Researcher: How does a small protein cover exposed hydrophobic side chains when arginines and acidic residues lie right beside them? That is the problem at this site on an ANTAR domain-containing protein from Mycobacteriaceae.

The target sequence is: MTTPSRREDPSSRRMIDLATGMLMGLRGCSERDAFDDLVKAVHETGIGPAALATALVHLVGGERDGVPHQTEAALVWGHLLPARVASAAVAE

The starting minibinder is: METNKEIVSDLLISLIKELDRLDDMAKIAKKLGDEKKTKKTEKVFKEADDFFEKIWDGFIKGKEFTDKEVEEMLKIRENKFAKWIRKNQ

Co-folded model of the target and the binder:
């Protein structure tokens, strides 16, 4: 089954809102700064905002179940994750 | 001093929240059996959704919005959506 149209899927906007909230927490920044971070990542990767937001949400949740663009999300935001910071703190 | 890009970013954030609120309002009206309010709220939701999608499509593609466009979009959001929600929630 192909992915349904994102224009007609209200959960796409909820994923953008959820990802923005997660970035606020991960970066300790304003909602606008978090939203703009997501938008900047869209421009840098060429990946659609709903897809990239969904990938971030799964990355934060620790799931690696083949959601598209998980690698790109990890490249952009992986350094912010607490679990990876714990691993990196031993090496750093 | 806010740039037009910053203003449109804030506008999009506000619209996402207003769309979520409109969806909740329609669900509540439906649960209460108020068919007139349900239909009216769903119409406002669709109008806000179409408005959001047009702005979002331009914004994510890097469109540079003019002062005139931004002024018009802020008026539409306030008059058609924000004010309506405050009166009807």
């Amino acid at each position: 089954m192909t992915t349904p149209s994102r224009r007609e899927d209200p959960s796409s906007r909820r994923m953008i809102d959820l990802a923005t909230g997660m970035l606020m927490g991960l970066r300790g920044c304003s909602e606008r700064d978090a939203f703009d971070d997501l938008v900047k990542a869209v421009h840098e990767t060429g990946i659609g905002p709903a897809a990239l937001a969904t990938a971030l949400v799964h990355l934060v949740g620790g799931e690696r179940d083949g959601v598209p663009h998980q690698t790109e999300a990890a490249l952009v935001w992986g350094h912010l994750l607490p679990a990876r910071v714990a691993s990196a703190a031993v090496a750093e | 001093m806010e740039t037009n890009k910053e203003i449109v970013s804030d506008l999009l954030i506000s619209l996402i929240k207003e769309l979520d609120r409109l969806d909740d309002m329609a669900k509540i009206a439906k649960k209460l059996g108020d068919e007139k309010k349900t239909k009216k709220t769903e119409k406002v939701f669709k109008e806000a959704d179409d408005f959001f999608e047009k702005i979002w499509d331009g914004f994510i593609k890097g469109k540079e919005f003019t002062d005139k466009e931004v002024e018009e979009m802020l008026k539409i959001r306030e008059n058609k959506f924000a004010k309506w929600i405050r009166k009807n929630q």

Modeller: Covering nonpolar surface is favorable, but taking water away from a charge is costly unless a partner replaces it. All the structures and changes in binding here come from computation, not measurement.

Researcher: The first round is S9H, in the binder's first helix. How does it fare?

Modeller: It comes out behind the start in the prediction. The binder's Ser9 rests against target Phe35 and hydrogen-bonds to target Asp36. With histidine there is no reliable model of the complex, perhaps because the ring needs more room than serine.

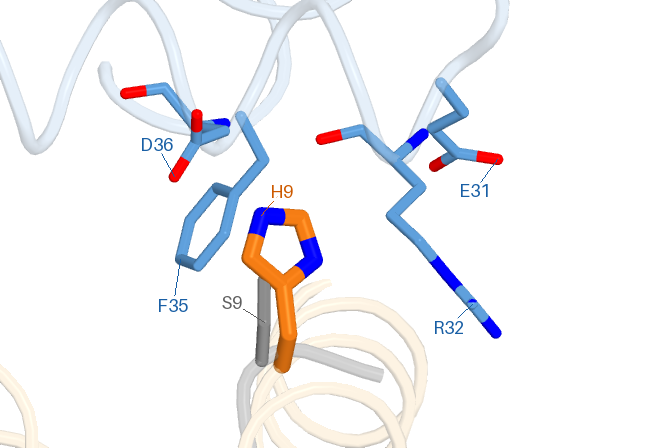
S9H is shown with the old side chain gray, the new one orange, and target Glu31, Arg32, Phe35 and Asp36 blue. Each close-up shows one of several predicted models, with close polar atoms joined by dashes; only those that persist from model to model count as bonds in the text.

Researcher: What about F52L, in the second helix?

Modeller: The predicted effect is negative. The binder's Phe52 lies against target Arg13, and the leucine variant's placement is uncertain. A flat aromatic face may suit arginine better than a branched aliphatic group does.

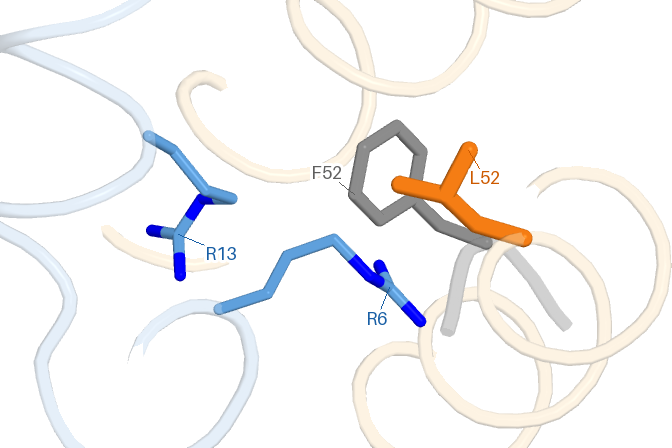
F52L is shown with target Arg6 and Arg13.

Researcher: And I60K, farther along that helix?

Modeller: That also falls behind in the prediction. The binder's Ile60 touches target Val42 and makes a backbone hydrogen bond to target His43. Lysine's contacts cannot be assigned, but a charge is plausibly a poor neighbor for valine.

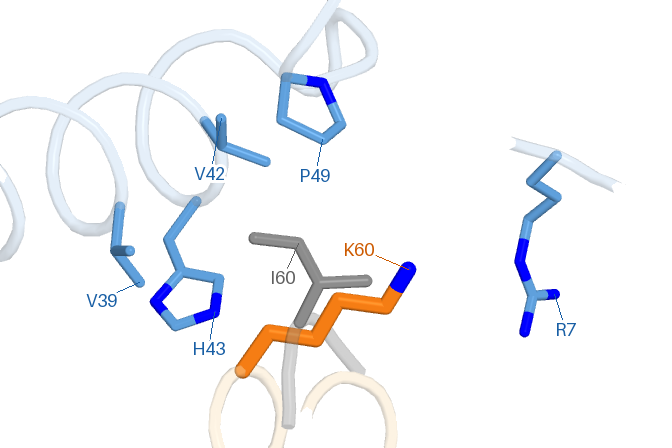
I60K appears with target residues including Val42, His43 and Pro49.

Researcher: What does D10R do in the first helix?

Modeller: Its predicted effect is negative, so the start remains the current lead. The binder's Asp10 sits against target Arg32 and forms a salt bridge with it. The variant has no dependable bound structure, though reversing the charge would be expected to turn attraction into repulsion.

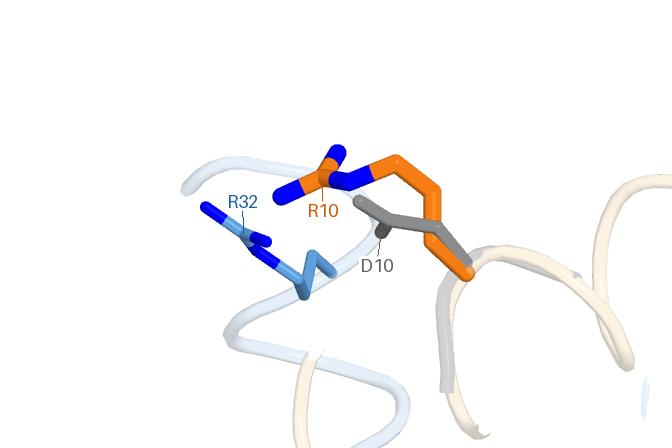
D10R is laid onto the earlier design's pose beside target Arg32.

Researcher: How about D20N, in the same helix?

Modeller: It comes out far ahead in the prediction and becomes the current lead. The binder's Asp20 forms a salt bridge with target Arg14. Asn20 instead nestles against that arginine and hydrogen-bonds with it, including to its backbone. Elsewhere, binder Ile16 gains contact with target Phe35, and binder Phe45 with target Pro10. An amide can donate a hydrogen bond and is cheaper to bury than a carboxylate, which may allow a closer fit.

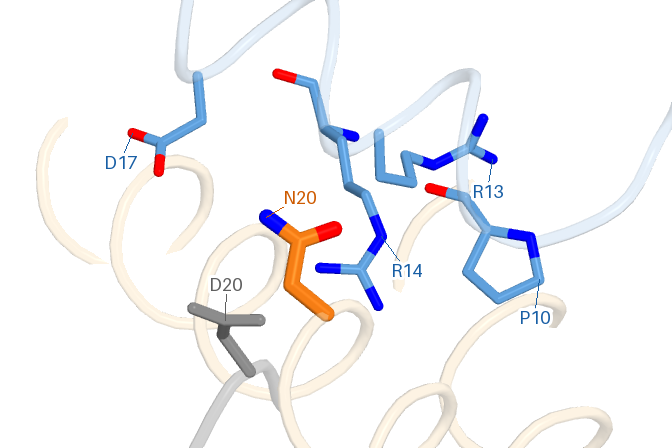
D20N is shown with target Pro10, Arg13, Arg14 and Asp17.

Researcher: With D20N carried forward, what does S9K do?

Modeller: The predicted effect is strongly negative. In the current lead, Ser9 hydrogen-bonds to target Asp36. Lysine could in principle pair with that acid, yet no convincing complex emerges. Since histidine also loses, I infer that this position prefers a small side chain.

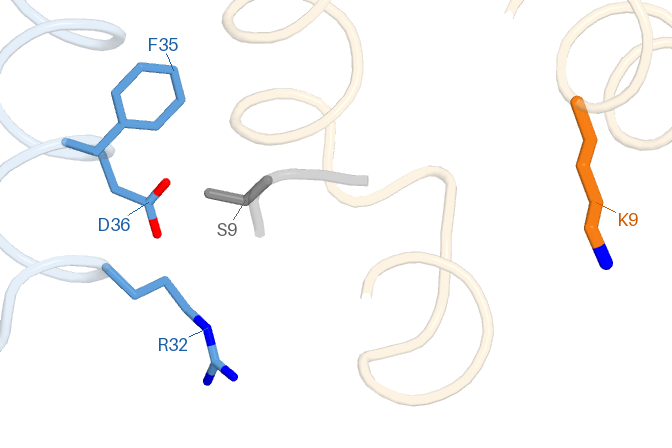
S9K is laid onto the earlier design's pose near target Arg32, Phe35 and Asp36.

Researcher: And K17M, also in the first helix?

Modeller: It lands far behind in the prediction. The binder's Lys17 makes salt bridges to target Asp17 and Glu31, while the methionine variant cannot be placed reliably. Methionine offers similar length without charge, suggesting that the charge is what counts here.

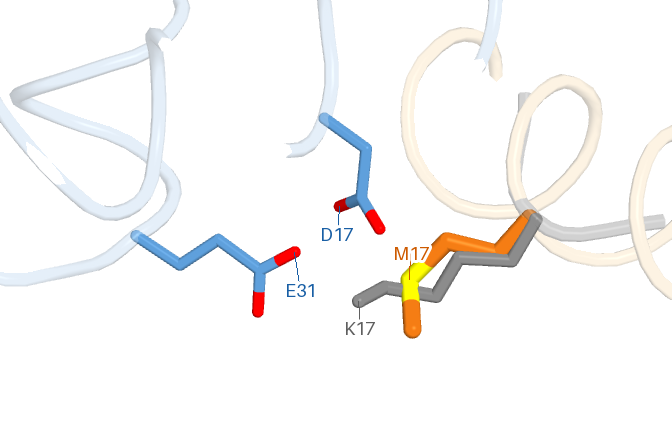
K17M appears with target Asp17 and Glu31.

Researcher: What happens with L12I on that helix?

Modeller: The prediction puts it far behind. The binder's Leu12 leans on target Phe35, and with isoleucine the binding arrangement is unclear. The two are isomers, so shape is a likely cause: branching nearer the backbone may spoil the fit against the ring.

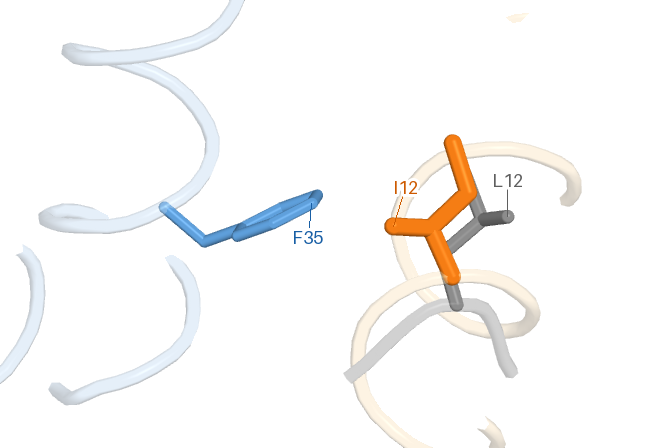
L12I is shown beside target Phe35.

Researcher: How does E42W, in the second helix, compare?

Modeller: It has a large negative predicted effect. The binder's Glu42 has no consistent contact with the target, and the tryptophan variant yields no trustworthy complex. The contacts do not explain this result.

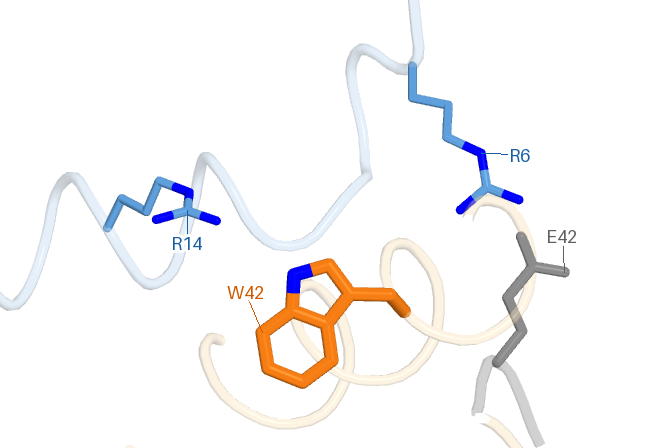
E42W is laid onto the earlier design's pose with target Arg6 and Arg14.

Researcher: Back in the first helix, what about I16K?

Modeller: That comes out far behind in the prediction. The binder's Ile16 fits against the target's Arg13, Ile16 and Phe35. Where lysine would sit is unresolved, but it would probably bring a positive charge into a largely nonpolar spot next to an arginine.

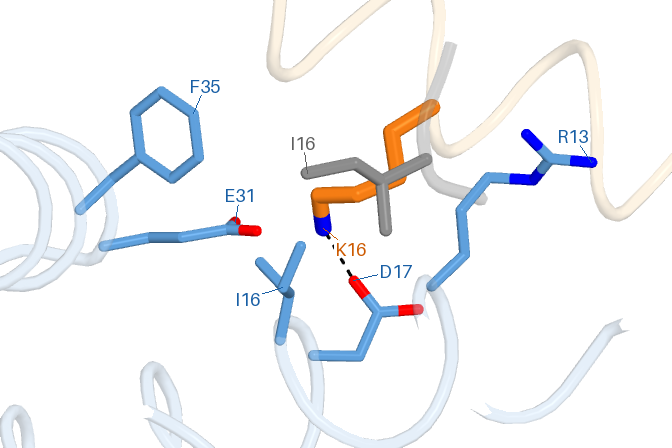
I16K appears with target Arg13, Ile16, Asp17, Glu31 and Phe35.

Researcher: And L19I, a turn farther along?

Modeller: The predicted effect is positive, and it joins D20N in the current lead. Both Leu19 and Ile19 on the binder lie against target Arg13, while binder Ile16 loses its contact with target Phe35. Isoleucine may fit the arginine better, though the contacts offer no clear reason for the gain. The same swap loses at binder position 12, so its value depends on the surroundings.

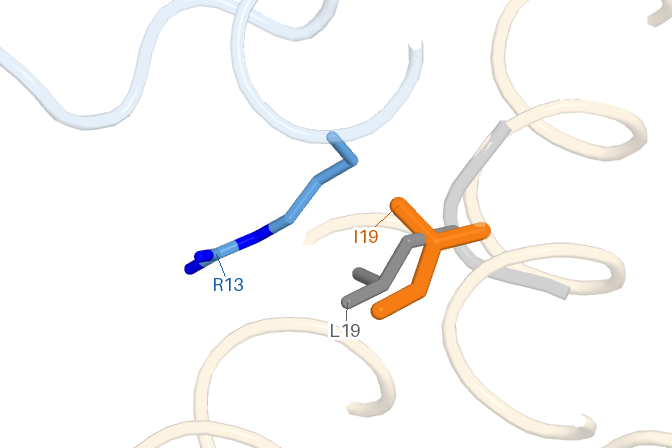
L19I is shown beside target Arg13.

Researcher: On that background, what does L12Y do?

Modeller: It falls far behind in the prediction. The binder's Tyr12 still touches target Phe35, as Leu12 does, so keeping the contact is not enough. Taken with L12I, this suggests that leucine's particular shape matters.

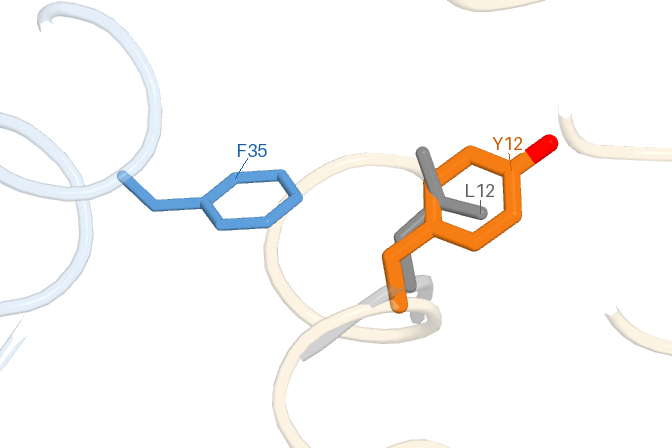
L12Y appears beside target Phe35.

Researcher: What about F59K, in the second helix?

Modeller: The predicted effect is about neutral, and the edit is not kept. Like Phe59, the binder's Lys59 contacts target Val39, and it adds a salt bridge to target Asp36. Binder Ser9 regains contact with target Phe35, while binder Asn20 loses contact with target Arg13. These gains may simply offset the losses, including that of the ring.

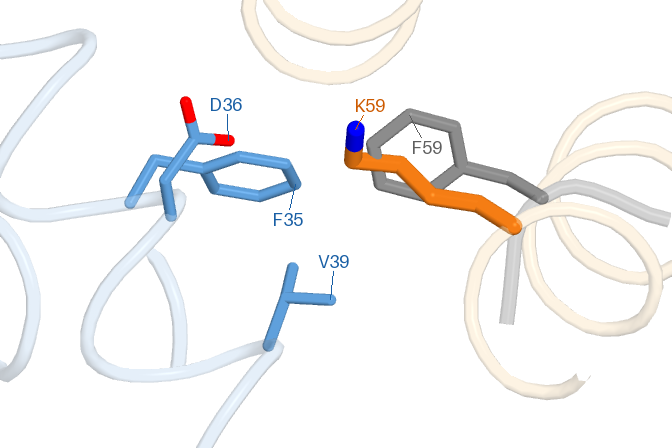
F59K is shown with target Phe35, Asp36 and Val39.

Researcher: How does K46E fare on that helix?

Modeller: It comes out roughly level in the prediction, so the binder keeps Lys46. Neither lysine nor glutamate engages the target steadily, which may be why the charge reversal is tolerated.

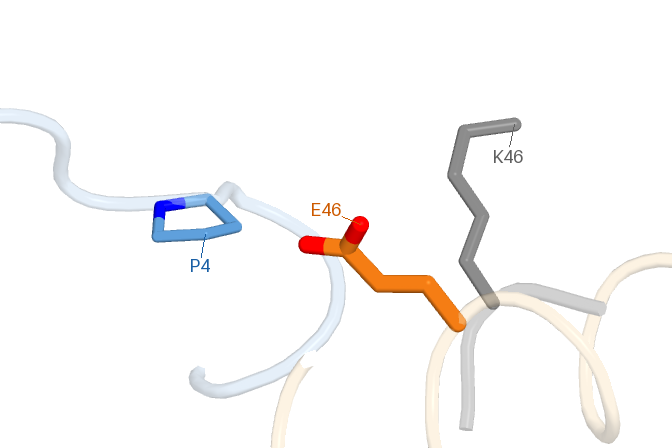
K46E appears with target Pro4.

Researcher: And G58A, also in the second helix?

Modeller: The prediction is essentially unchanged, and the binder's Gly58 stays. Neither residue has a lasting target contact. Alanine generally favors a helix more than glycine does, but no advantage shows here.

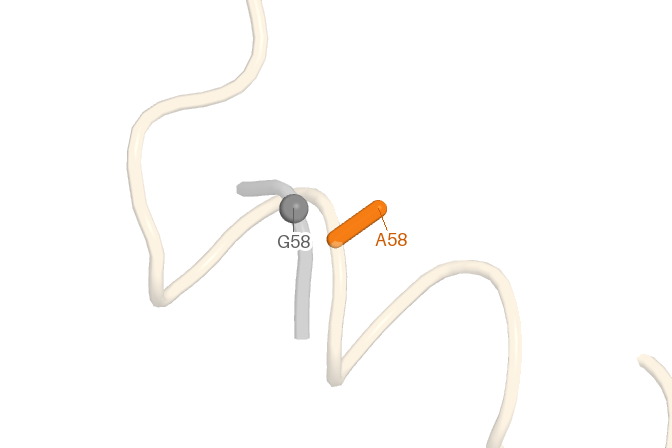
G58A is shown with no target residue close enough to be drawn.

Researcher: What does W56M do nearby?

Modeller: It comes out ahead in the prediction and is kept. The binder's Trp56 touches target Val39, Val42 and Pro49, whereas Met56 touches target Phe35 and Pro49. Binder Glu53 also gains packing against target Arg13, and binder Ile60 against target Pro49. A slimmer, flexible side chain may let the helix settle more snugly.

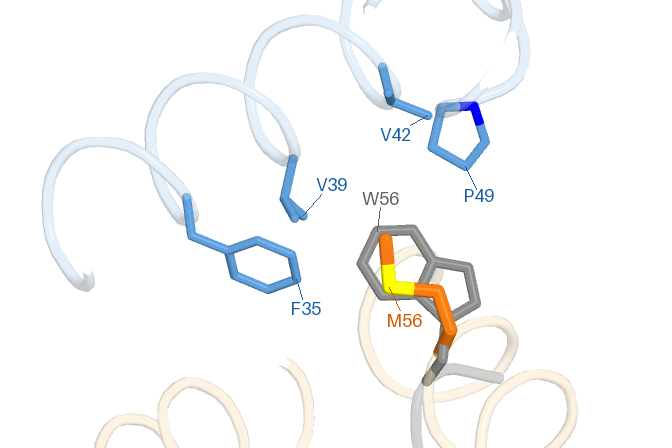
W56M is shown with target Phe35, Val39, Val42 and Pro49.

Researcher: Which design is best overall?

Modeller: D20N+L19I+W56M, which is far ahead of the start in the prediction and has a confidently modelled interface.

Its sequence is: METNKEIVSDLLISLIKEINRLDDMAKIAKKLGDEKKTKKTEKVFKEADDFFEKIMDGFIKGKEFTDKEVEEMLKIRENKFAKWIRKNQ

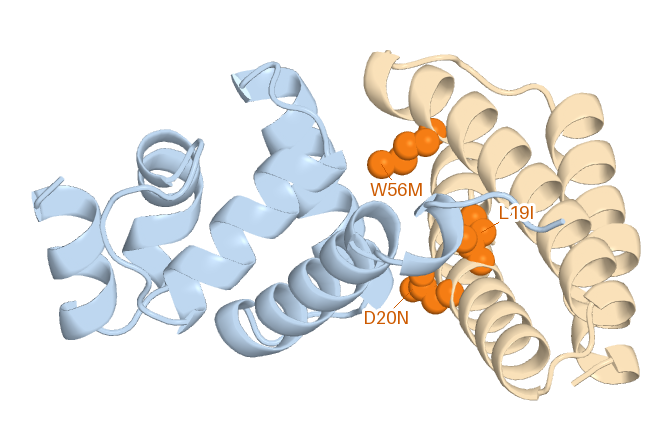
The whole final complex is shown with the target pale blue, the binder pale orange, and side chains that differ from the start as orange spheres.

Researcher: So what does this target want from a binder?

Modeller: The predictions favor well-fitted nonpolar side chains along both helices. The binder's Leu12, Ile13, Met56, Phe59 and Ile60 cover the target patch of Phe35, Val39, Val42 and Pro49, while its Ile16, Ile19 and Phe52 lie against target Arg13. Shape appears to matter more than bulk, with leucine preferred at 12, isoleucine at 19, phenylalanine at 52 and methionine at 56.

Around these, they favor specific polar partners: a small binder Ser9 for target Asp36, an acidic Asp10 for target Arg32, a basic Lys17 for target Asp17 and Glu31, and a neutral Asn20 against target Arg14. In the model, binder Asp23 and Asp24 still pair with that arginine, and Asp49 and Glu53 with target Arg13, though no round tests those acids.

The predictions argue against large residues at binder position 9, lysine at 16 or 60, tryptophan at 42, and giving up the matching charge at 10 or 17. Positions 46, 58 and 59 tolerate the edits tried. A salt bridge is not automatically the best choice, since at binder position 20 the predictions strongly favor an amide that packs and hydrogen-bonds.